Reading the interface of a minibinder on Mycoplasma dUTP diphosphatase

The most distinctive feature of this site is a tryptophan on a target helix, broad, flat and partly greasy, with charged and polar residues around it. It belongs to dUTP diphosphatase from Mycoplasma, an enzyme that breaks down dUTP and so helps keep uracil out of DNA. The structures described here are computed models, and no measured affinities support the outcomes, which are predictions too.

Target sequence (may be one domain of the protein): MKLSELLQYQKELDEKVLEKQFSSLDEFSLLLARKTALVVEFFEFLNETLLFKYWTKKEIKLENLKEEFIDIVHFTLSLCLIYKKEEEAEKCILGTSREGGSNLYVLAREDNKLRTELLHISYSWMASIHEAIQEKNFKEWLGWLSWISVLMNLKGEEIKENYLSKWKINFDRLESNS

Starting binder, 76 residues: SREEVADALLDEMVENAGSMTDEEVKEVIDELKSAGYSKLEIKELIPKLLVKGADSGADSDDMYDLAERIFLLLLQ

The two are predicted to dock like this:
Amino acid sequence: MKLSELLQYQKELDEKVLEKQFSSLDEFSLLLARKTALVVEFFEFLNETLLFKYWTKKEIKLENLKEEFIDIVHFTLSLCLIYKKEEEAEKCILGTSREGGSNLYVLAREDNKLRTELLHISYSWMASIHEAIQEKNFKEWLGWLSWISVLMNLKGEEIKENYLSKWKINFDRLESNS
Amino acid sequence: SREEVADALLDEMVENAGSMTDEEVKEVIDELKSAGYSKLEIKELIPKLLVKGADSGADSDDMYDLAERIFLLLLQ
């Protein structure tokens, strides 16, 4: 699924927020708030992977993991619009069309070697996230996003359906708060 | 520089994405190691490989297959 397929939806949502005056932030402060939100959702995604939680043996809640990934997609799209990276979003593919495969984060719960490798790469992403989400590096962030969708073994249709479901909830909330 | 070597190797992988054997992928991994890349640093190149594939108009399933093969071969 092309990330650009979601841009018009995100544009409508972001414009509705401004129309309803839910933000009193100036343009620069709004950009910083959007970056902060993306960083928060990335760490919430890492929380759901359980990779660093050596003190627990609980199972991954797959629907929670997917939800946090979709939240990353939402704020990535907001930055994409602010940075005017529509052409890059047209080339960014999320999710696989291949049949079979496995969610590697789920498999890592029973495979310590895989868990160690995913933990190492997750630390690298965390350590570099501020630089990775800057306008000048934003194409590389889209590469990370695409790679996460592969590691999760998500279908493009799944990603689109979950995005639109959350988009509609958010949009309806804004409409009712007029 | 090792960055120039990596850039050339990633371009070669994109050009051959639909036709590379596991042995050929292992050869690229070995060349990256010889250039001074650790296993972790090679995994960090995977997002850049995907970007290069997208910029070139390469088939996304071929690129995803290649990325997964690199990652899984590095587990060994």
């Amino acid at each position: 699924m092309k990330l650009s397929e979601l841009l018009q939806y995100q544009k409508e949502l972001d414009e509705k927020v401004l129309e309803k005056q839910f933000s009193s932030l100036d343009e620069f402060s709004l950009l910083l708030a959007r970056k902060t939100a993306l960083v928060v959702e990335f760490f919430e995604f890492l929380n759901e992977t359980l990779l660093f939680k050596y003190w627990t043996k609980k199972e991954i809640k797959l629907e929670n993991l997917k939800e946090e990934f979709i939240d990353i997609v939402h704020f990535t799209l907001s930055l994409c619009l602010i940075y005017k990276k529509e052409e890059e979003a047209e080339k960014c593919i999320l999710g696989t069309s291949r049949e079979g495969g496995s969610n590697l984060y789920v498999l890592a719960r029973e495979d310590n070697k895989l868990r160690t490798e995913l933990l190492h790469i997750s630390y690298s992403w965390m350590a570099s996230i501020h630089e990775a989400i800057q306008e000048k590096n934003f194409k590389e962030w889209l590469g990370w996003l695409s790679w996460i969708s592969v590691l999760m073994n998500l279908k493009g249709e799944e990603i689109k359906e979950n995005y639109l479901s959350k988009w509609k909830i958010n949009f309806d909330r804004l409409e009712s708060n007029s | 520089s090792r960055e120039e070597v990596a850039d050339a190797l990633l371009d070669e992988m994109v050009e051959n994405a639909g036709s590379m054997t596991d042995e050929e992928v292992k050869e690229v991994i070995d060349e990256l190691k010889s250039a001074g890349y650790s296993k972790l640093e090679i995994k960090e190149l995977i997002p850049k490989l995907l970007v290069k594939g997208a910029d070139s108009g390469a088939d996304s399933d071929d690129m995803y297959d290649l990325a997964e093969r690199i990652f899984l071969l590095l587990l060994q």

That tryptophan is the target's Trp147. In the starting model, the binder covers it with Ile46, Pro47 and Leu50 from its third helix and Ala67 and Phe71 from its fourth. Phe71 also reaches the target's Leu104, Leu114 and Leu118. Around this greasy center lie charged pairs: binder Lys43 with target Glu117, binder Asp55 with target Lys139, and binder Asp65 and Glu68 with target Arg98. Near the binder's C-terminus, the backbone of Leu75 hydrogen-bonds to target Lys113. Each trial below changed one or two residues of the running best, the strongest design by prediction up to that point.

Trial 1 made the swap Glu23Asp/Leu75Ile. Glu23, on the second helix, had no steady contact with the target. Leu75, near the end of the fourth helix, packed on the target's Leu114 and Glu117 as well as making its backbone bond to Lys113. The pair is predicted to improve binding and became the running best. Ile75 kept the backbone bond and the contact with Glu117 but lost the one with Leu114, while binder Glu68 no longer packed on the target's Val150. These contacts do not explain the gain, and the two swaps were not separated.

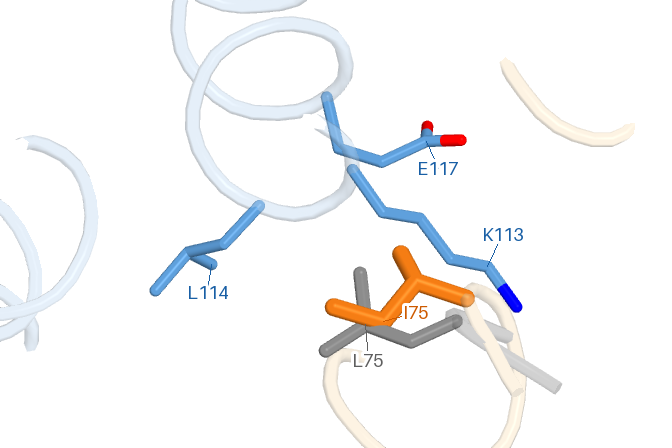
Leu75Ile on the binder, with the old side chain in gray, the new one in orange and the target's Lys113, Leu114 and Glu117 in blue. The close-ups each come from a single predicted structure, whose polar contacts are dashed; the text goes by what most predictions agree on, which may be fewer bonds.

Trial 2 was Glu44Ala. On the third helix, Glu44 hydrogen-bonded to the target's Ser124 and packed against it. Predicted affinity decreases with this swap, so Glu44 stayed. Ala44 had no steady contact with the target, and the likely reason for the drop is that its short, nonpolar side chain cannot replace the polar bond to Ser124.

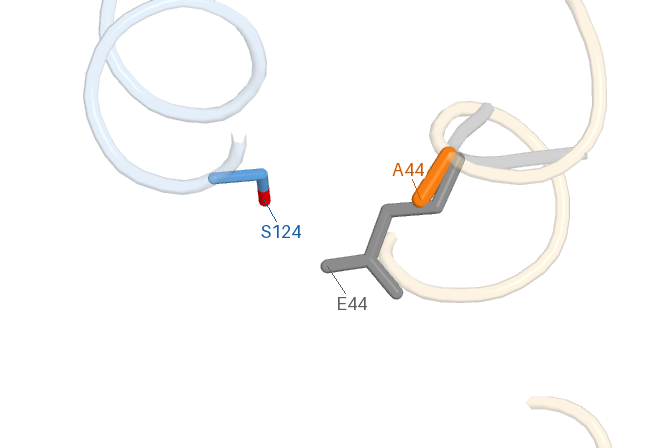
Glu44Ala on the binder, beside the target's Ser124.

Trial 3 was Ser60Glu, at the start of the fourth helix, where Ser60 packed on the target's Ile93. Predicted affinity increases, and Glu60 was carried forward. The new side chain still lay against Ile93, and neighboring binder Asp61 now packed on the target's Ser97, though Glu44 lost its packing on Ser124. Such small shifts leave the cause of the gain open.

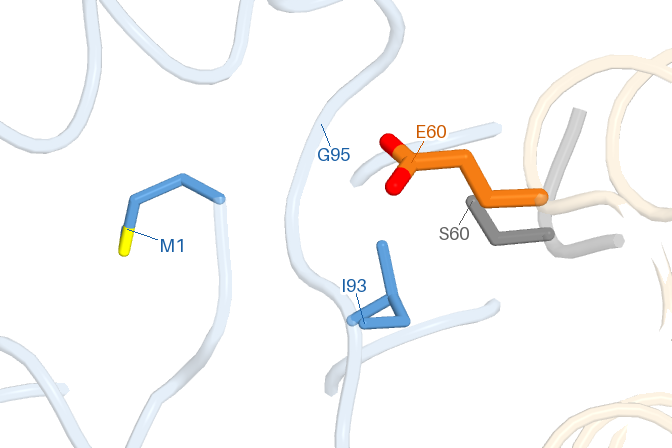
Ser60Glu on the binder, near the target's Met1, Ile93 and Gly95.

Trial 4 was Gln76Leu, at the binder's last residue, whose backbone hydrogen-bonded to the target's Lys113. The swap is predicted to impair binding severely, and Gln76 was kept. Leu76 had no steady contact with the target. Since the lost bond came from the backbone, which leucine also has, the side chain's effect must be indirect; perhaps a greasy residue settles poorly at this polar, exposed end.

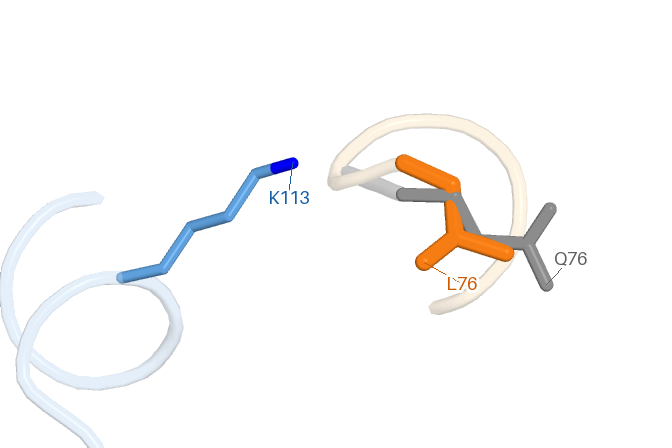
Gln76Leu at the binder's C-terminus, beside the target's Lys113.

Trial 5 was Phe71Tyr, which adds a single hydroxyl to the ring in the greasy center. Phe71 packed there on the target's Leu104, Leu114, Glu117, Leu118, Trp147 and Leu151. Predicted affinity falls sharply, and the running best did not change. The model no longer placed the binder with any confidence, so there are no new contacts to read. A plausible reason is that the hydroxyl is costly to bury among so many greasy side chains.

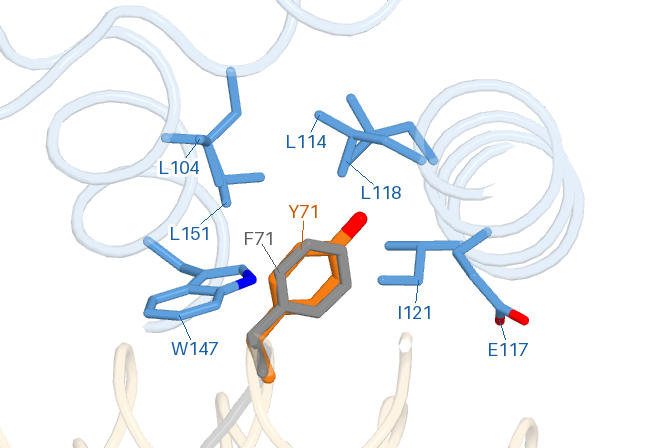
Phe71Tyr on the binder, among the target's Leu104, Leu114, Glu117, Leu118, Ile121, Trp147 and Leu151.

Trial 6 was Val51Asn/Phe71Tyr. Val51, on the third helix, packed on the target's Lys139, and Phe71 filled the same greasy pocket as before. The pair is predicted to impair binding by a wide margin, and neither swap was kept. Once again the complex could not be modelled reliably. Phe71Tyr had already done this much harm alone, so the result says little about Asn51.

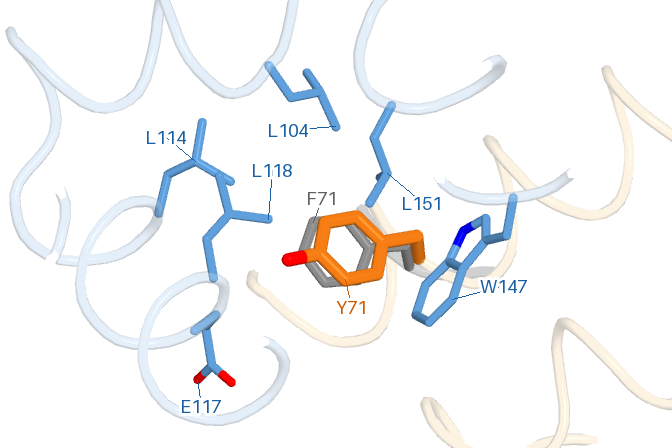
Phe71Tyr from the Val51Asn/Phe71Tyr pair, with the target's Leu104, Leu114, Glu117, Leu118, Trp147 and Leu151.

Trial 7 was Lys43Phe/Asp65Gly. Lys43 formed a salt bridge with the target's Glu117 and hydrogen-bonded to that residue's backbone, while Asp65 formed a salt bridge with the target's Arg98. With both replaced, predicted affinity drops steeply, and the running best stood. No trustworthy placement of the binder came out of the model. Losing two charged partners at once is a likely cause, but the trial cannot divide the damage between them.

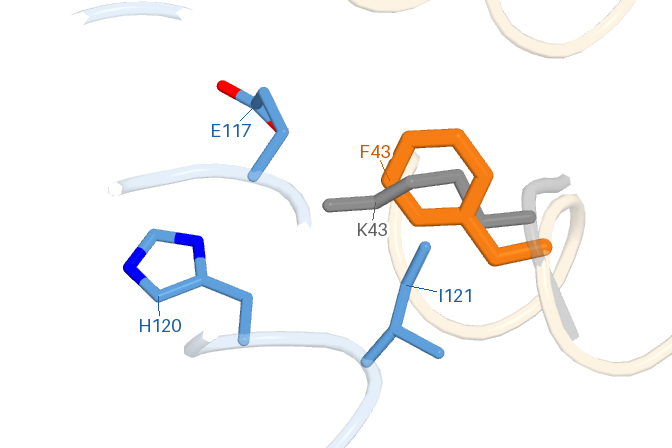
Lys43Phe on the binder, facing the target's Glu117, His120 and Ile121.

Trial 8 was Asp65Gln/Ile75Tyr. Asp65 still paired with the target's Arg98, and Ile75 made its backbone bond to Lys113 and packed on Leu114 and Glu117. This pair, too, is predicted to impair binding greatly, and it was dropped. The binding pose was again uncertain. Glutamine is polar but uncharged, so it cannot form a salt bridge with Arg98, and tyrosine is much bulkier than isoleucine; either change could be to blame.

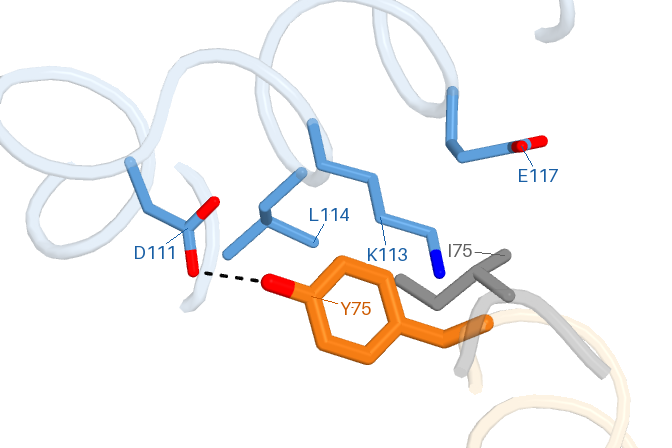
Ile75Tyr on the binder, near the target's Asp111, Lys113, Leu114 and Glu117.

Trial 9 was Val51Asn/Tyr64Ala. Val51 packed on the target's Lys139. Tyr64, on the fourth helix, packed on Gly95, Thr96 and Val150, and its side chain hydrogen-bonded to the backbone of Ile93 and Gly95. The pair is predicted to improve binding, and both swaps were carried forward. The side chain of Asn51 now hydrogen-bonded to the backbone of the target's Lys139 and Gly143, while Ala64 kept only the contact with Val150. Elsewhere, binder Glu60 gained a hydrogen bond to the backbone of the target's Met1. The new polar bonds of Asn51 may outweigh what Tyr64 gave up, but the two swaps were not tested apart.

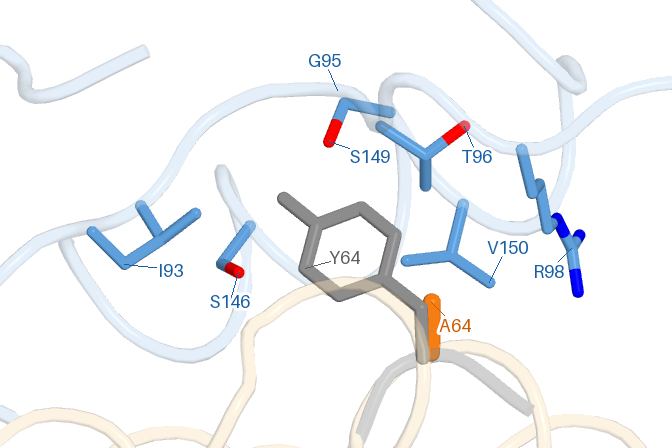
Tyr64Ala on the binder, with the target's Ile93, Gly95, Thr96, Arg98, Ser146, Ser149 and Val150.

Trial 10 was Leu50Phe/Ala67Phe, two larger side chains facing the tryptophan. Leu50 packed on the target's Ser146 and Trp147, and Ala67 on Trp147. Predicted affinity decreases drastically, so the smaller residues remained. Both phenylalanines still touched Trp147, and Phe50 also reached Val150, but binder Asp61, Ala64 and Phe71 each lost a packing contact. The added bulk probably crowds a surface that was already well filled.

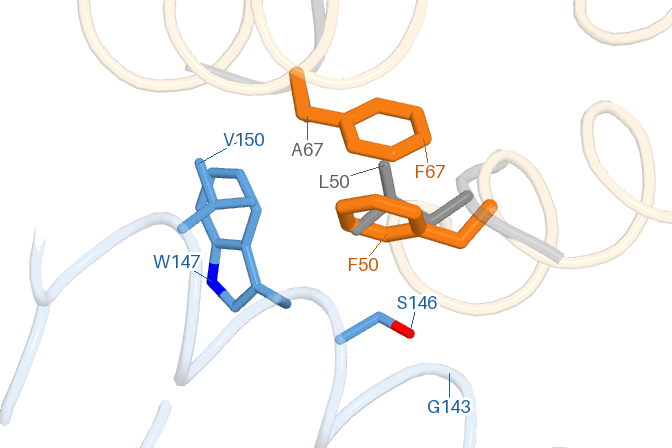
Leu50Phe/Ala67Phe on the binder, around the target's Gly143, Ser146, Trp147 and Val150.

Trial 11 was Glu44Arg/Glu68Arg, reversing two charges. Glu44 bonded to and packed on the target's Ser124, and Glu68 formed a salt bridge with Arg98. Predicted binding is essentially unchanged, and the running best stayed as it was. Arg44 still packed on Ser124. The side chain of Arg68 hydrogen-bonded to the backbone of the target's Ser102 and Val150 and packed on Leu104 and Val150, while binder Asp62 formed a salt bridge with Arg98. These replacements may offset the bonds that were lost.

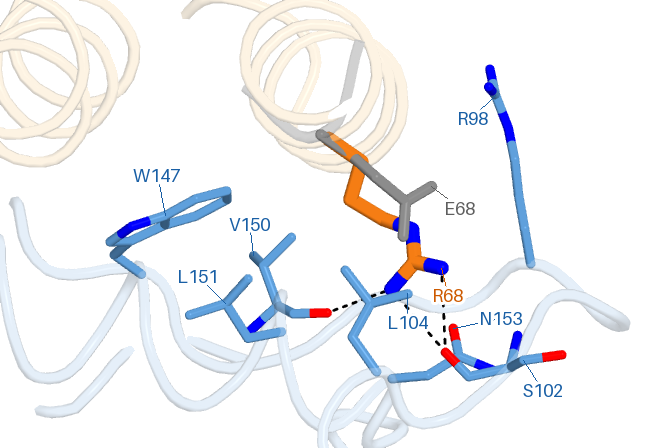
Glu68Arg on the binder, with the target's Arg98, Ser102, Leu104, Trp147, Val150, Leu151 and Asn153.

Trial 12 was Ala64His, at a position where alanine packed on the target's Val150. The swap is predicted to impair binding, and Ala64 was retained. His64 actually made more contacts, packing on Gly95, Thr96 and Val150 and hydrogen-bonding to the backbone of Gly95. Meanwhile, binder Glu60 lost its bond to the backbone of Met1. Perhaps the larger ring disturbs its surroundings more than its own contacts repay.

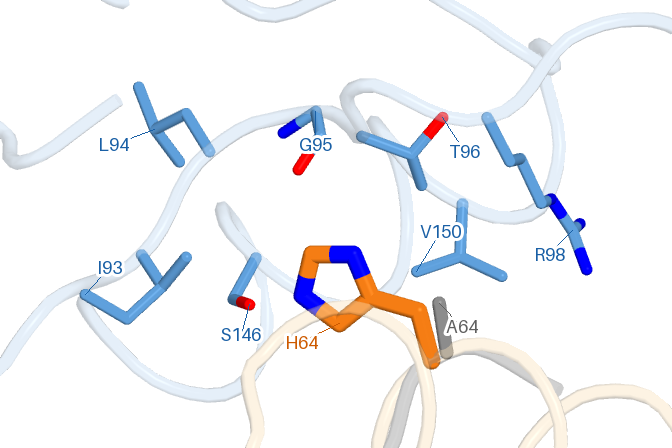
Ala64His on the binder, near the target's Ile93, Leu94, Gly95, Thr96, Arg98, Ser146 and Val150.

Trial 13 was Ala54Pro/Phe71Ala. Ala54, on the third helix, packed on the target's Lys91, and Phe71 filled the pocket around Trp147. Predicted affinity collapses, and neither swap survived. Pro54 still touched Lys91, but Ala71 kept only Trp147 of all the residues that Phe71 had reached. Losing that greasy surface is a likely cause, though a proline within a helix may also do harm.

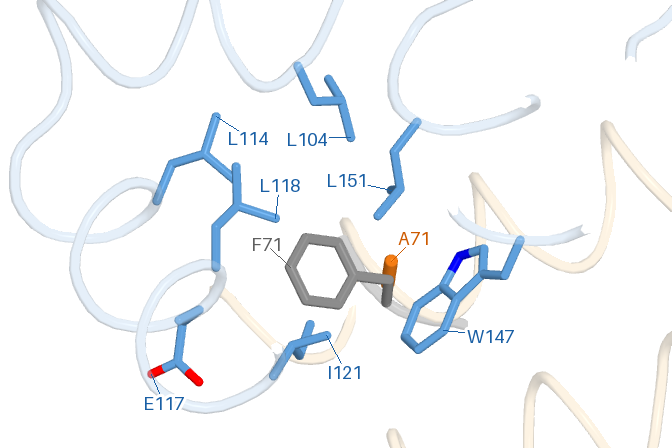
Phe71Ala on the binder, with the target's Leu104, Leu114, Glu117, Leu118, Ile121, Trp147 and Leu151.

Trial 14 was Leu40Met/Glu68Lys. Leu40, on the third helix, packed on the target's His120, and Glu68 paired with Arg98. The prediction shows no real change, so the pair was not adopted. Met40 made only a light contact with His120 and Ser124. Lys68 packed on Val150, and Asp62 again formed a salt bridge with Arg98, which may make up for the loss of Glu68.

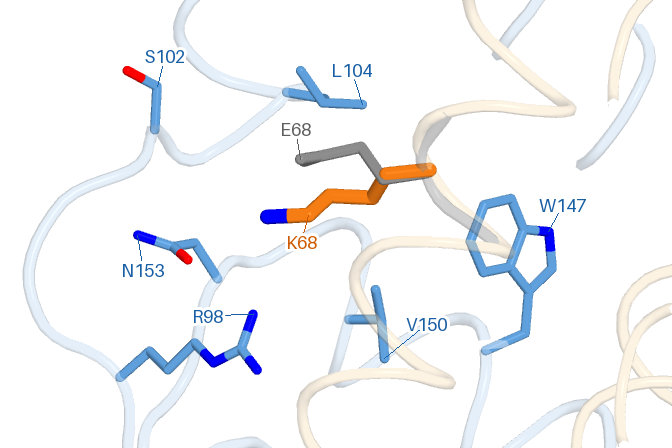
Glu68Lys on the binder, near the target's Arg98, Ser102, Leu104, Trp147, Val150 and Asn153.

Trial 15 was Leu40Glu, at the same spot against the target's His120. Predicted affinity holds level, and Leu40 was kept. Glu40 packed on His120 and hydrogen-bonded to it, but sat close to the like-charged Glu117, and binder Ile75 lost its packing on Leu114. The new bond and the nearby repulsion may roughly cancel.

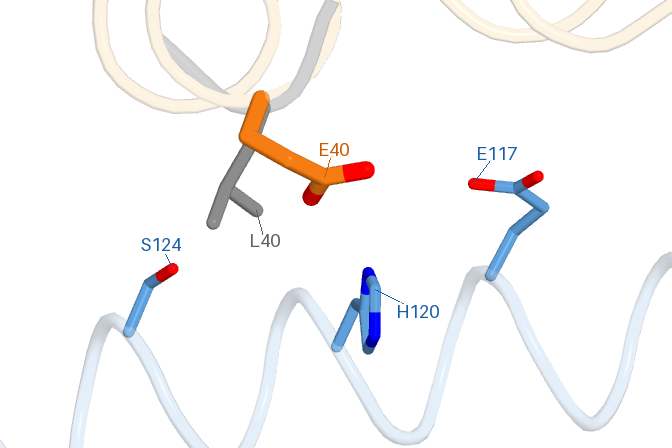
Leu40Glu on the binder, beside the target's Glu117, His120 and Ser124.

The overall best is therefore the design that emerged from trial 9, which carries Glu23Asp, Val51Asn, Ser60Glu, Tyr64Ala and Leu75Ile. It is predicted to bind far better than the starting design, with a confidently modelled interface.

Final binder: SREEVADALLDEMVENAGSMTDDEVKEVIDELKSAGYSKLEIKELIPKLLNKGADSGADEDDMADLAERIFLLLIQ

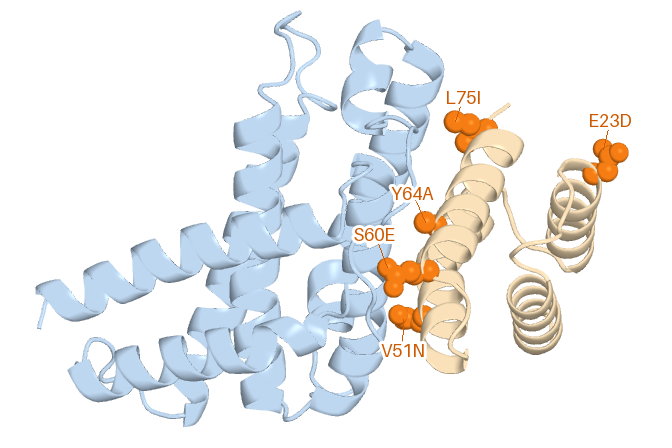
The whole final complex, with the target in pale blue, the binder in pale orange and the side chains that differ from the start as orange spheres.

What this target seems to want is a greasy center with polar and charged contacts around it. At position 71 the predictions favor phenylalanine: tyrosine did great harm alone, and alanine did so alongside Ala54Pro. Leu50 and Ala67 are best left at their present size, since enlarging both was costly, though which one matters more is unknown. At 64, alanine is favored over histidine; its advantage over tyrosine was seen only together with Val51Asn. Asparagine at 51 is promising for the same reason and with the same doubt.

Around that center, the predictions favor a side chain at 44 that can engage Ser124. Alanine there was worse, while arginine was tolerated alongside Glu68Arg. Glutamate at 60 is favored over serine. Lys43 and Asp65, which pair with Glu117 and Arg98, are sensibly kept, although their swaps were tested only in combinations. Position 68 looks more forgiving, since arginine and lysine each passed without clear loss as part of a pair, and position 40 accepted glutamate alone. At the C-terminus, the predictions favor keeping Gln76 and a modest aliphatic residue at 75, with tyrosine there a risk not yet tested alone. Above all, avoid a hydroxyl at position 71, a greasy last residue, and extra bulk against Trp147.